Nanobody design against a Eubacteriales phage tail assembly protein

The nanobody covers a mostly helical surface of a phage tail assembly protein from Eubacteriales, where hydrophobic side chains lie beside polar residues and a short acidic stretch. All structures and binding effects here are computed predictions, with no experimental measurements behind them.

Target sequence: MQKIKINGKEYNISFNFGVIKRVTKECNCTTPEMIAKLSEGDLDIISSVLYHGIKPNHPDFEQKEVDALSLVELFASFNTIGQLMNNSMPKADTSKKTPKKKK

Starting nanobody: QVQLVESGGGLVQAGGSLRLSCAASGFTSGISALNWFRRAPGKEREFVAAILVKLGITFYTDSVQGRFTISRDHAKNTVSLQMNSLRPEDTAVYYCAAWLISGLRQYEYWGQGTRVTVSA

The two are predicted to dock like this:
Amino acid sequence: MQKIKINGKEYNISFNFGVIKRVTKECNCTTPEMIAKLSEGDLDIISSVLYHGIKPNHPDFEQKEVDALSLVELFASFNTIGQLMNNSMPKADTSKKTPKKKK
Amino acid sequence: QVQLVESGGGLVQAGGSLRLSCAASGFTSGISALNWFRRAPGKEREFVAAILVKLGITFYTDSVQGRFTISRDHAKNTVSLQMNSLRPEDTAVYYCAAWLISGLRQYEYWGQGTRVTVSA
Repeated sequence: MQKIKINGKEYNISFNFGVIKRVTKECNCTTPEMIAKLSEGDLDIISSVLYHGIKPNHPDFEQKEVDALSLVELFASFNTIGQLMNNSMPKADTSKKTPKKKK
Repeated sequence: QVQLVESGGGLVQAGGSLRLSCAASGFTSGISALNWFRRAPGKEREFVAAILVKLGITFYTDSVQGRFTISRDHAKNTVSLQMNSLRPEDTAVYYCAAWLISGLRQYEYWGQGTRVTVSA
């Protein structure tokens, strides 16, 4: 579980099978199609992941909070979602911040 | 081997222009987004601009909106940042970054950076 800031407020966000199920139902697509859309930066998918990732942890959270984000803020959430996916497995190393010279 | 190589940095007077380029090579999966970040002396790295590779949608941080333009050349697999009306506060090392998602994992690759100095 990770934290994300939406409109100046901090929320707990999760990524699990429940989120995948709700997102795929909302987009009327399969899990591979959801992943493909996410990899393309599809803003509807990013929005859907934010809502369904936050809502179970914050019952009062509403879609309008996500809808109020600027496009830049929504795109910034793309990186947060990527980190959240990577951390869904225990003990993942998240040291991908500064430039590195590895081959 | 995955590689990102920036070029085009240099010294320029305030009000001037520079064009940065980033060549991406060795990627076997499709890149999701190509980004420019910068790090000013003594500061943390900050987002500057990005382009979604498939969709072509561009994003800019507020301080560069209207002055900087990100673009991509499909044929050469490069991303450029046209920087106009440069200010001393734009002085930084500029980094190219590539983000991609494969399966349910996100991968992040970075170049070594190109230095931009804007003199008053």

Numbering runs sequentially along each chain rather than following an antibody scheme. At the start, the nanobody's three binding loops (CDR1, CDR2 and CDR3) and its framework Phe47 gather around target Phe75. Each mutant is made from, and compared with, the best design so far, called the parent sequence. Replacements are carried forward only where stated.

Mutant 1. I101R/L104F changes CDR3, where Ile101 rests on target Leu38, Ser39, Phe78 and Met85, and Leu104 on target Phe15 and Ile35. Per the model, the pair probably impairs recognition of the target severely. No reliable complex is predicted. Placing charged arginine among mostly nonpolar neighbors is a plausible cause, although this mutant cannot separate the replacements.

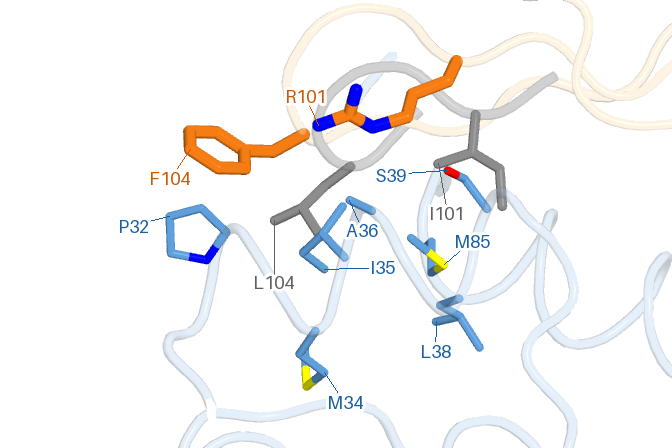
I101R/L104F near target Ile35, Leu38, Ser39 and Met85, with old side chains gray, new ones orange and target residues blue. In every panel, a dashed line is a polar contact in that particular model; the description keeps to bonds found in a majority of the models.

Mutant 2. L52Y/F59Y replaces CDR2 Leu52, which touches target Gly41 and Phe75, and Phe59, which touches target Leu71, Val72 and Phe75. Predicted binding deteriorates sharply. The nanobody cannot be placed with confidence, perhaps because one or both tyrosine hydroxyls lack room or a hydrogen-bond partner.

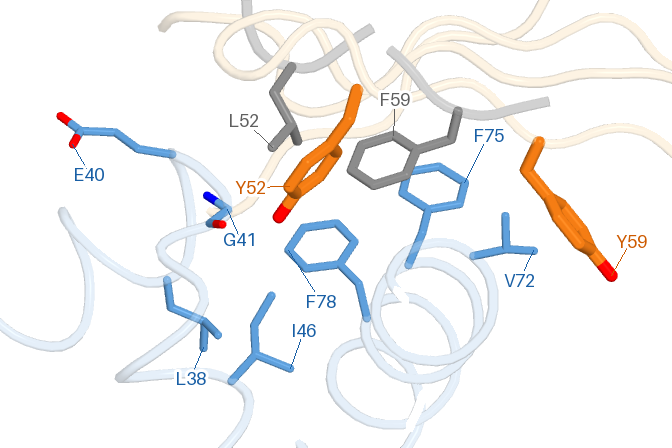
L52Y/F59Y beside target Gly41, Val72 and Phe75.

Mutant 3. W99Y/R105E alters CDR3 Trp99, lying against target Phe75, Phe78 and Asn79, and Arg105, lying against target Asn86. Evaluated for its computed effect on binding, the pair is strongly unfavorable. No dependable binding mode emerges. The smaller ring, the charge reversal or both could be responsible.

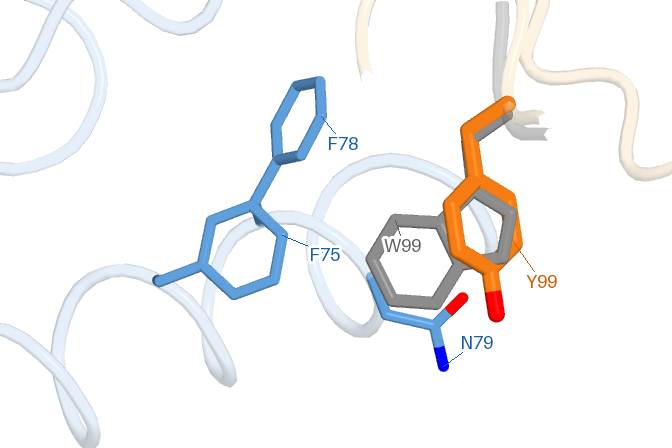
W99Y overlaid on the parent's pose, with target Phe75, Phe78 and Asn79.

Mutant 4. L55R/Q106L changes CDR2 Leu55, which grazes target Glu40, Gly41 and Asp42, and CDR3 Gln106, which hydrogen-bonds to target Asn79, touches Gly82 and bonds through its backbone to Asn86. Per the model, the pair probably enhances recognition, and this becomes the parent sequence. Leu106 trades the side-chain hydrogen bond for packing against Asn79 and keeps the other contacts, while binder Glu108 gains a hydrogen bond to target Gln83. Arg55 only brushes Glu40 and Asp42, but complements their charge. Either replacement could supply the gain.

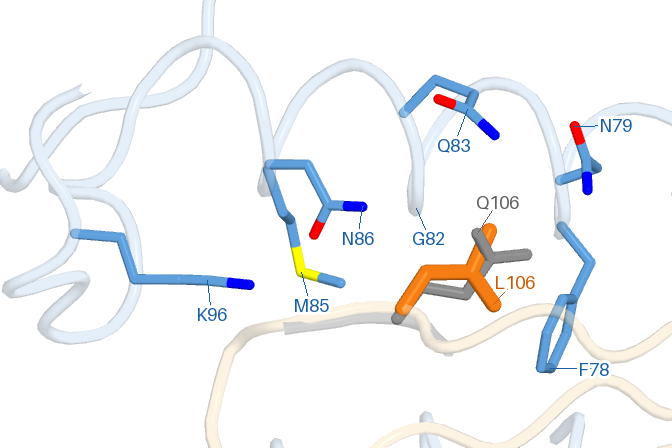
Q106L among target Asn79, Gly82, Gln83 and Asn86.

Mutant 5. I101R/L104F is applied to the new parent sequence, where Ile101 still meets target Leu38, Ser39, Phe78 and Met85, and Leu104 reaches target Phe15, Ile35, Met85 and Met89. Modelled binding deteriorates greatly. Again there is no trustworthy complex to inspect, and the cost of burying a charge remains a possible explanation.

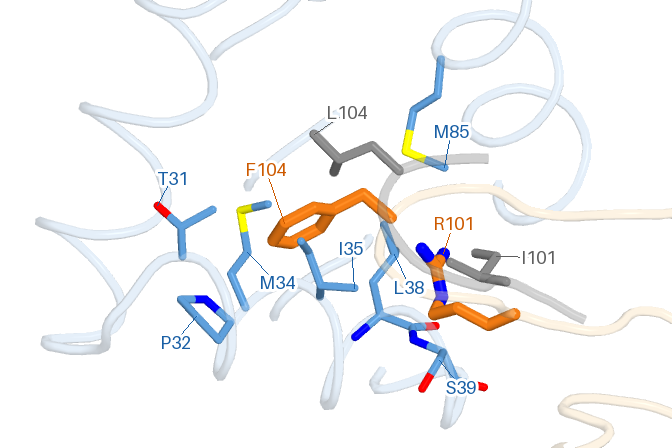
I101R/L104F overlaid on the parent's pose, near target Ile35, Leu38 and Met85.

Mutant 6. A33H/R105L replaces CDR1 Ala33, which touches target Phe75, and Arg105, which now contacts target Asn86 and Lys91 and hydrogen-bonds to the Pro90 backbone. The computed call on binding is strongly unfavorable. The nanobody's placement becomes uncertain. Histidine may crowd Phe75 where a methyl group fits, and a leucine side chain cannot donate arginine's hydrogen bond.

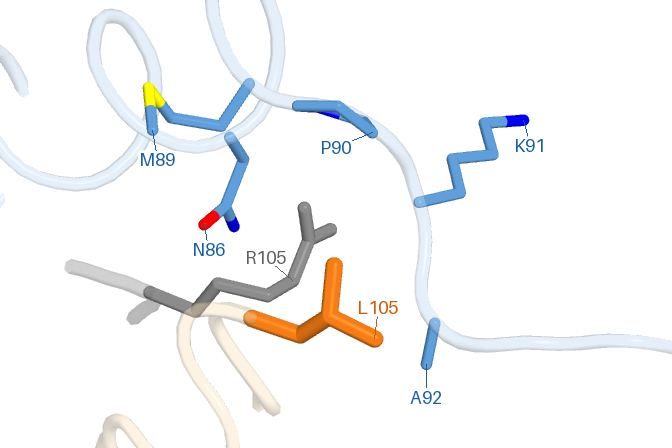
R105L overlaid on the parent's pose, beside target Asn86, Pro90 and Lys91.

Mutant 7. L104F/L106F changes Leu104, against target Phe15, Ile35, Met85 and Met89, and Leu106, against target Asn79 and Gly82. Per the model, the pair probably enhances recognition, and both replacements enter the parent sequence. Phe104 meets target Phe15, Ile20, Thr31 and Ile35. Phe106 adds target Phe78 and Gln83 and keeps its backbone bond to Asn86, although binder Glu108 loses its bond to Gln83. The rings likely cover this surface more fully, with glycine leaving room for a flat side chain. Since Phe104 is accommodated here, suspicion in mutants 1 and 5 falls on I101R.

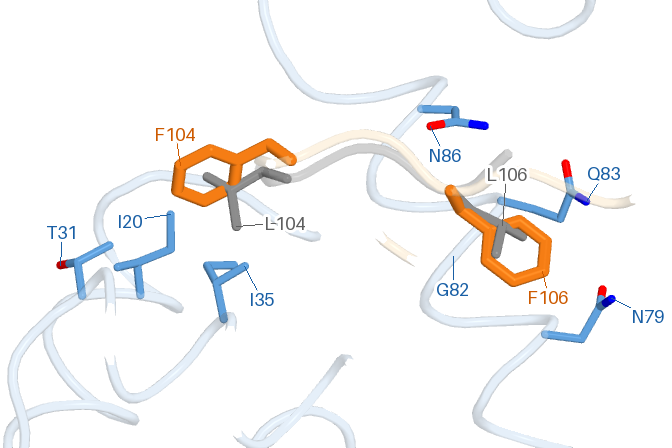
L104F/L106F with target Ile20, Ile35, Asn79, Gly82 and Gln83.

Mutant 8. S32V/W99Q alters CDR1 Ser32, which hydrogen-bonds to the target Ser39 backbone and touches Phe78, and Trp99, which spans target Phe75, Phe78 and Asn79. Predicted binding deteriorates sharply. Val32 keeps its neighbors but loses the hydrogen bond, Gln99 reaches only Phe78, and binder Lys54 loses a salt bridge to target Glu40. The missing hydroxyl and missing ring may both matter.

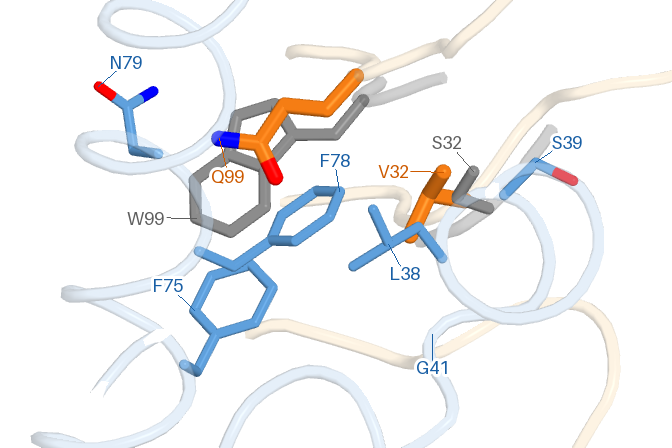
S32V/W99Q near target Ser39, Phe75, Phe78 and Asn79.

Mutant 9. L52F/I101L replaces Leu52, next to target Gly41 and Phe75, and Ile101, next to target Leu38, Ser39, Phe78 and Met85. The predicted effect on binding is favorable, and both join the parent sequence. Phe52 additionally reaches target Glu40, Ile46 and Phe78, while Leu101 keeps isoleucine's partners. Binder Asn35 now touches target Phe75, and binder Arg55 settles against target Glu40 and Asp42. Fuller packing by the ring, a better fit of leucine or both may explain the gain.

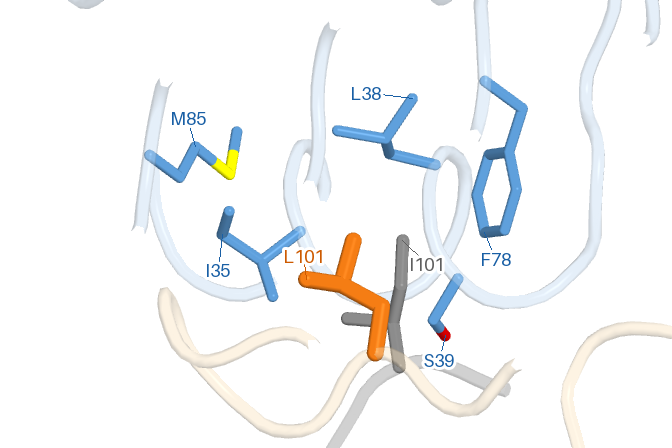
I101L among target Leu38, Ser39, Phe78 and Met85.

Mutant 10. S29D/F52Q changes CDR1 Ser29, which has no consistent target contact, and Phe52, which meets target Glu40, Gly41, Ile46, Phe75 and Phe78. Per the model, the pair probably impairs recognition. Asp29 also finds no steady partner. Gln52 hydrogen-bonds to the Gly41 backbone but rests only against Gly41 and Phe75, and binder Arg55 loses its salt bridge to Glu40. The new bond may not repay the lost packing, though an effect of the added charge cannot be excluded.

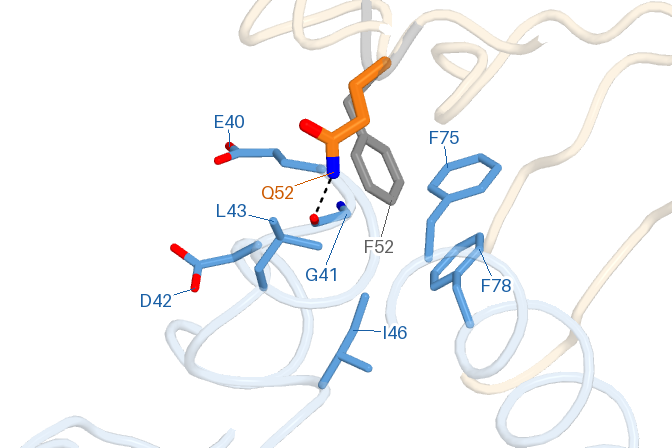
F52Q beside target Glu40, Gly41, Ile46 and Phe75.

Mutant 11. W99S/Y109L replaces Trp99, on target Phe75, Phe78 and Asn79, and CDR3 Tyr109, on target Lys101. Computed binding deteriorates. Ser99 only grazes Phe78 and Asn79, Leu109 has no lasting contact, and binder Phe52 and Leu101 lose target Ile46 and Met85, respectively. Serine probably leaves a gap over the target's aromatic rings, and Y109L may add to the loss.

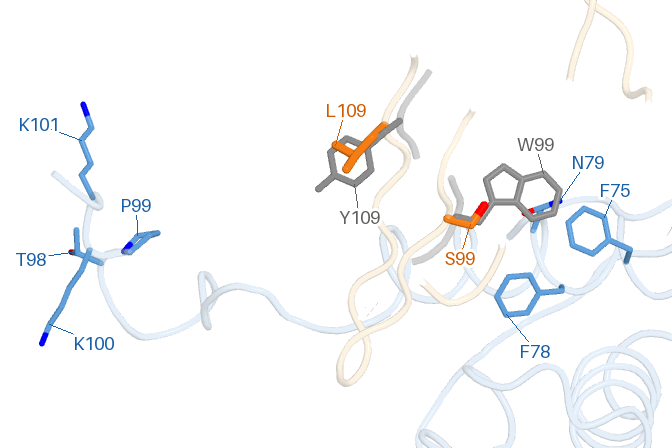
W99S/Y109L with target Phe75, Phe78, Asn79 and Lys101.

Mutant 12. L100V/L101I alters CDR3 Leu100, which has no steady target partner, and Leu101, which touches target Leu38, Ser39, Phe78 and Met85. Evaluated for modelled binding, the pair is unfavorable. Val100 likewise lacks a partner and Ile101 keeps the same ones, with small gains and losses elsewhere, so the contacts do not explain the result. Both new residues branch close to the backbone, which might affect the loop's shape.

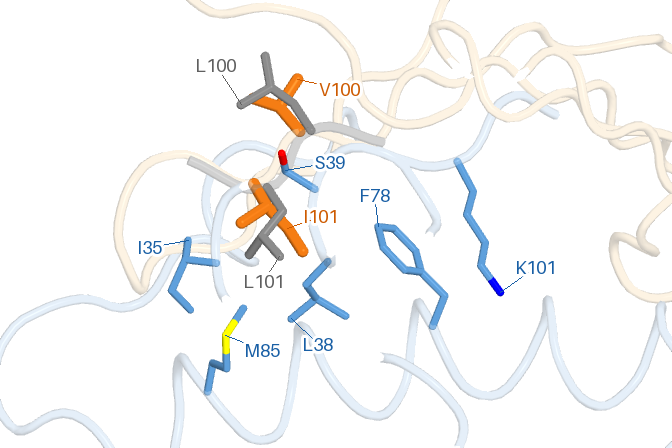
L100V/L101I near target Leu38, Ser39, Phe78 and Met85.

Mutant 13. F52L/R105S changes Phe52, against target Glu40, Gly41, Ile46, Phe75 and Phe78, and Arg105, now hydrogen-bonded to the backbone of target Asn86 and Met89. Per the model, the pair probably leaves recognition intact, and the parent sequence is retained. Leu52 touches only Gly41 and Phe75, Ser105 just brushes Asn86, and binder Phe59 gains target Leu43. The lost contacts appear dispensable here, which suggests that I101L contributes in mutant 9.

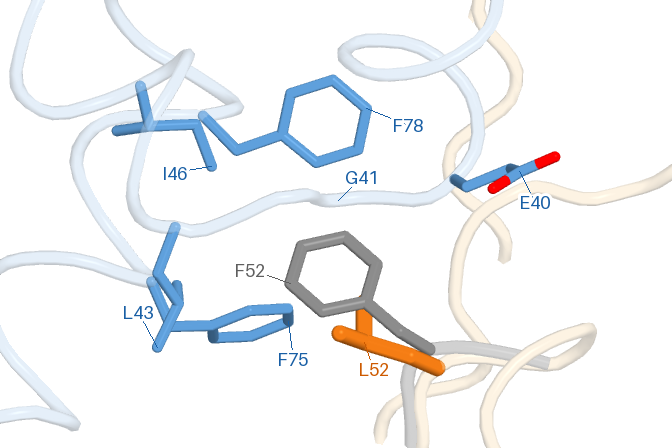
F52L beside target Gly41, Ile46, Phe75 and Phe78.

Mutant 14. L101R/F104L replaces Leu101, on target Leu38, Ser39, Phe78 and Met85, and Phe104, now on target Phe15, Ile20, Ile35, Met85 and Met89. Predicted binding deteriorates greatly. Arg101 touches Ile35 and hydrogen-bonds to Ser39, while Leu104 keeps only Ile35 and Met89. The nanobody shifts, and its Ala33 and Asn35 leave target Phe75. As in mutants 1 and 5, arginine seems ill suited to this nonpolar site, and losing the neighboring ring may compound the problem.

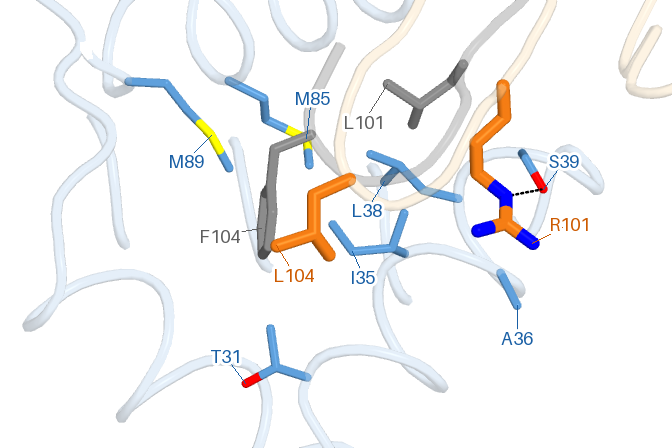
L101R/F104L among target Ile35, Leu38, Ser39, Met85 and Met89.

Mutant 15. W99Y/F104E alters Trp99, which covers target Phe75, Phe78 and Asn79, and Phe104, which meets target Phe15, Ile20, Ile35, Met85 and Met89. The computed call on binding is strongly unfavorable. Tyr99 retains only Phe75, Glu104 loses Phe15 and Ile20, and binder Leu101 parts from Phe78. Tyrosine may be too narrow to stand in for tryptophan, and glutamate likely pays to shed water among hydrophobic neighbors.

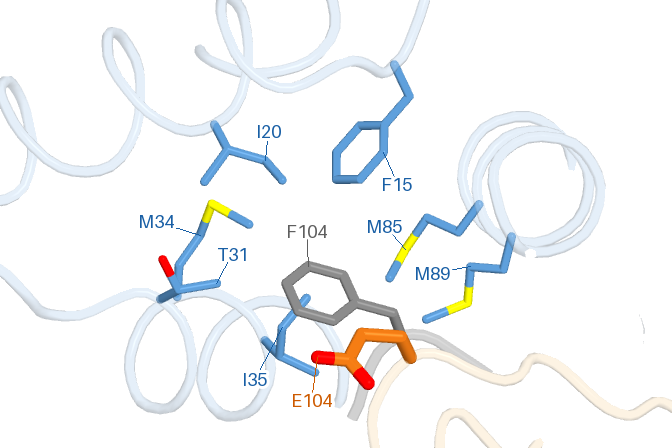
F104E with target Phe15, Ile20, Ile35, Met85 and Met89.

Mutant 16. F52L/F106Q changes Phe52, beside target Glu40, Gly41, Ile46, Phe75 and Phe78, and Phe106, along target Phe78, Asn79, Gly82 and Gln83. Per the model, the pair probably impairs recognition severely. Leu52 keeps only Gly41 and Phe75. Gln106 regains the hydrogen bond to Asn79 but gives up Phe78 and Gln83, and binder Leu101 also loses Phe78. Because F52L is tolerated in mutant 13, F106Q is the likelier cause, suggesting that broad packing is worth more here than the hydrogen bond.

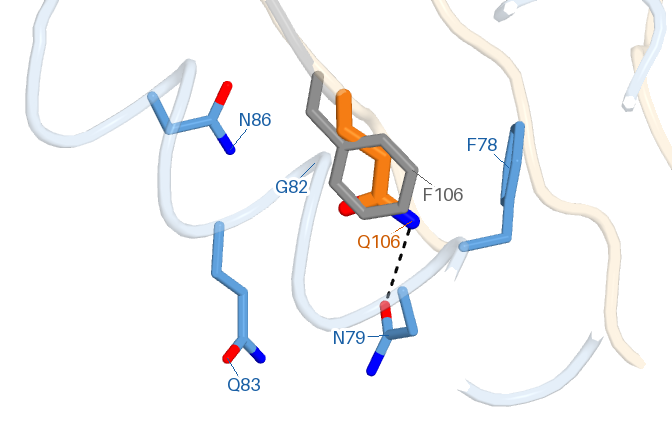
F106Q along target Phe78, Asn79, Gly82, Gln83 and Asn86.

The best design overall is mutant 9, which carries L52F/L55R/I101L/L104F/Q106F relative to the start. Its interface is modelled with confidence, and its predicted binding is far better than the starting nanobody's.

Final nanobody: QVQLVESGGGLVQAGGSLRLSCAASGFTSGISALNWFRRAPGKEREFVAAIFVKRGITFYTDSVQGRFTISRDHAKNTVSLQMNSLRPEDTAVYYCAAWLLSGFRFYEYWGQGTRVTVSA

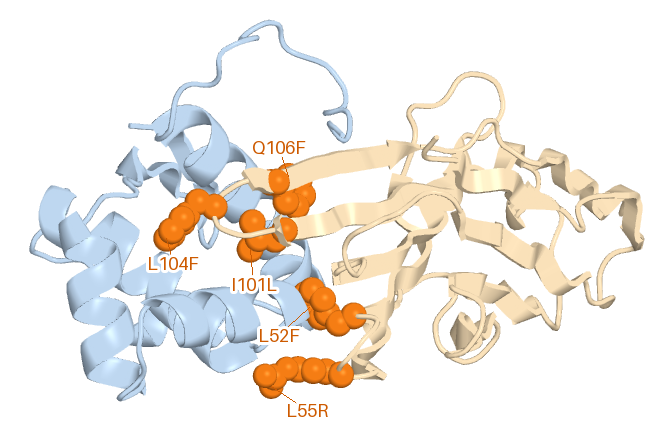
The whole final complex, with the target pale blue, the nanobody pale orange and side chains that differ from the start as orange spheres.

For this target, the predictions favor broad hydrophobic coverage led by CDR3, although paired replacements make each position's preference an inference. The favored binder has Trp99 across target Phe75 and Phe78, Leu101 against target Leu38 and Met85, Phe104 toward target Phe15, Ile20 and Ile35, and Phe106 over target Gly82.

Around that core, it keeps a hydrogen-bonding Ser32, a small Ala33, a nonpolar Phe59 and phenylalanine or leucine at position 52. Its positive Lys54 and Arg55 face the acidic patch of target Glu40 and Asp42, while its position 105 appears to accept serine as well as arginine. In the binder, the predictions argue against charge at 101 or 104, smaller side chains at 99 and glutamine at 106, and more tentatively against bulky polar groups around target Phe75.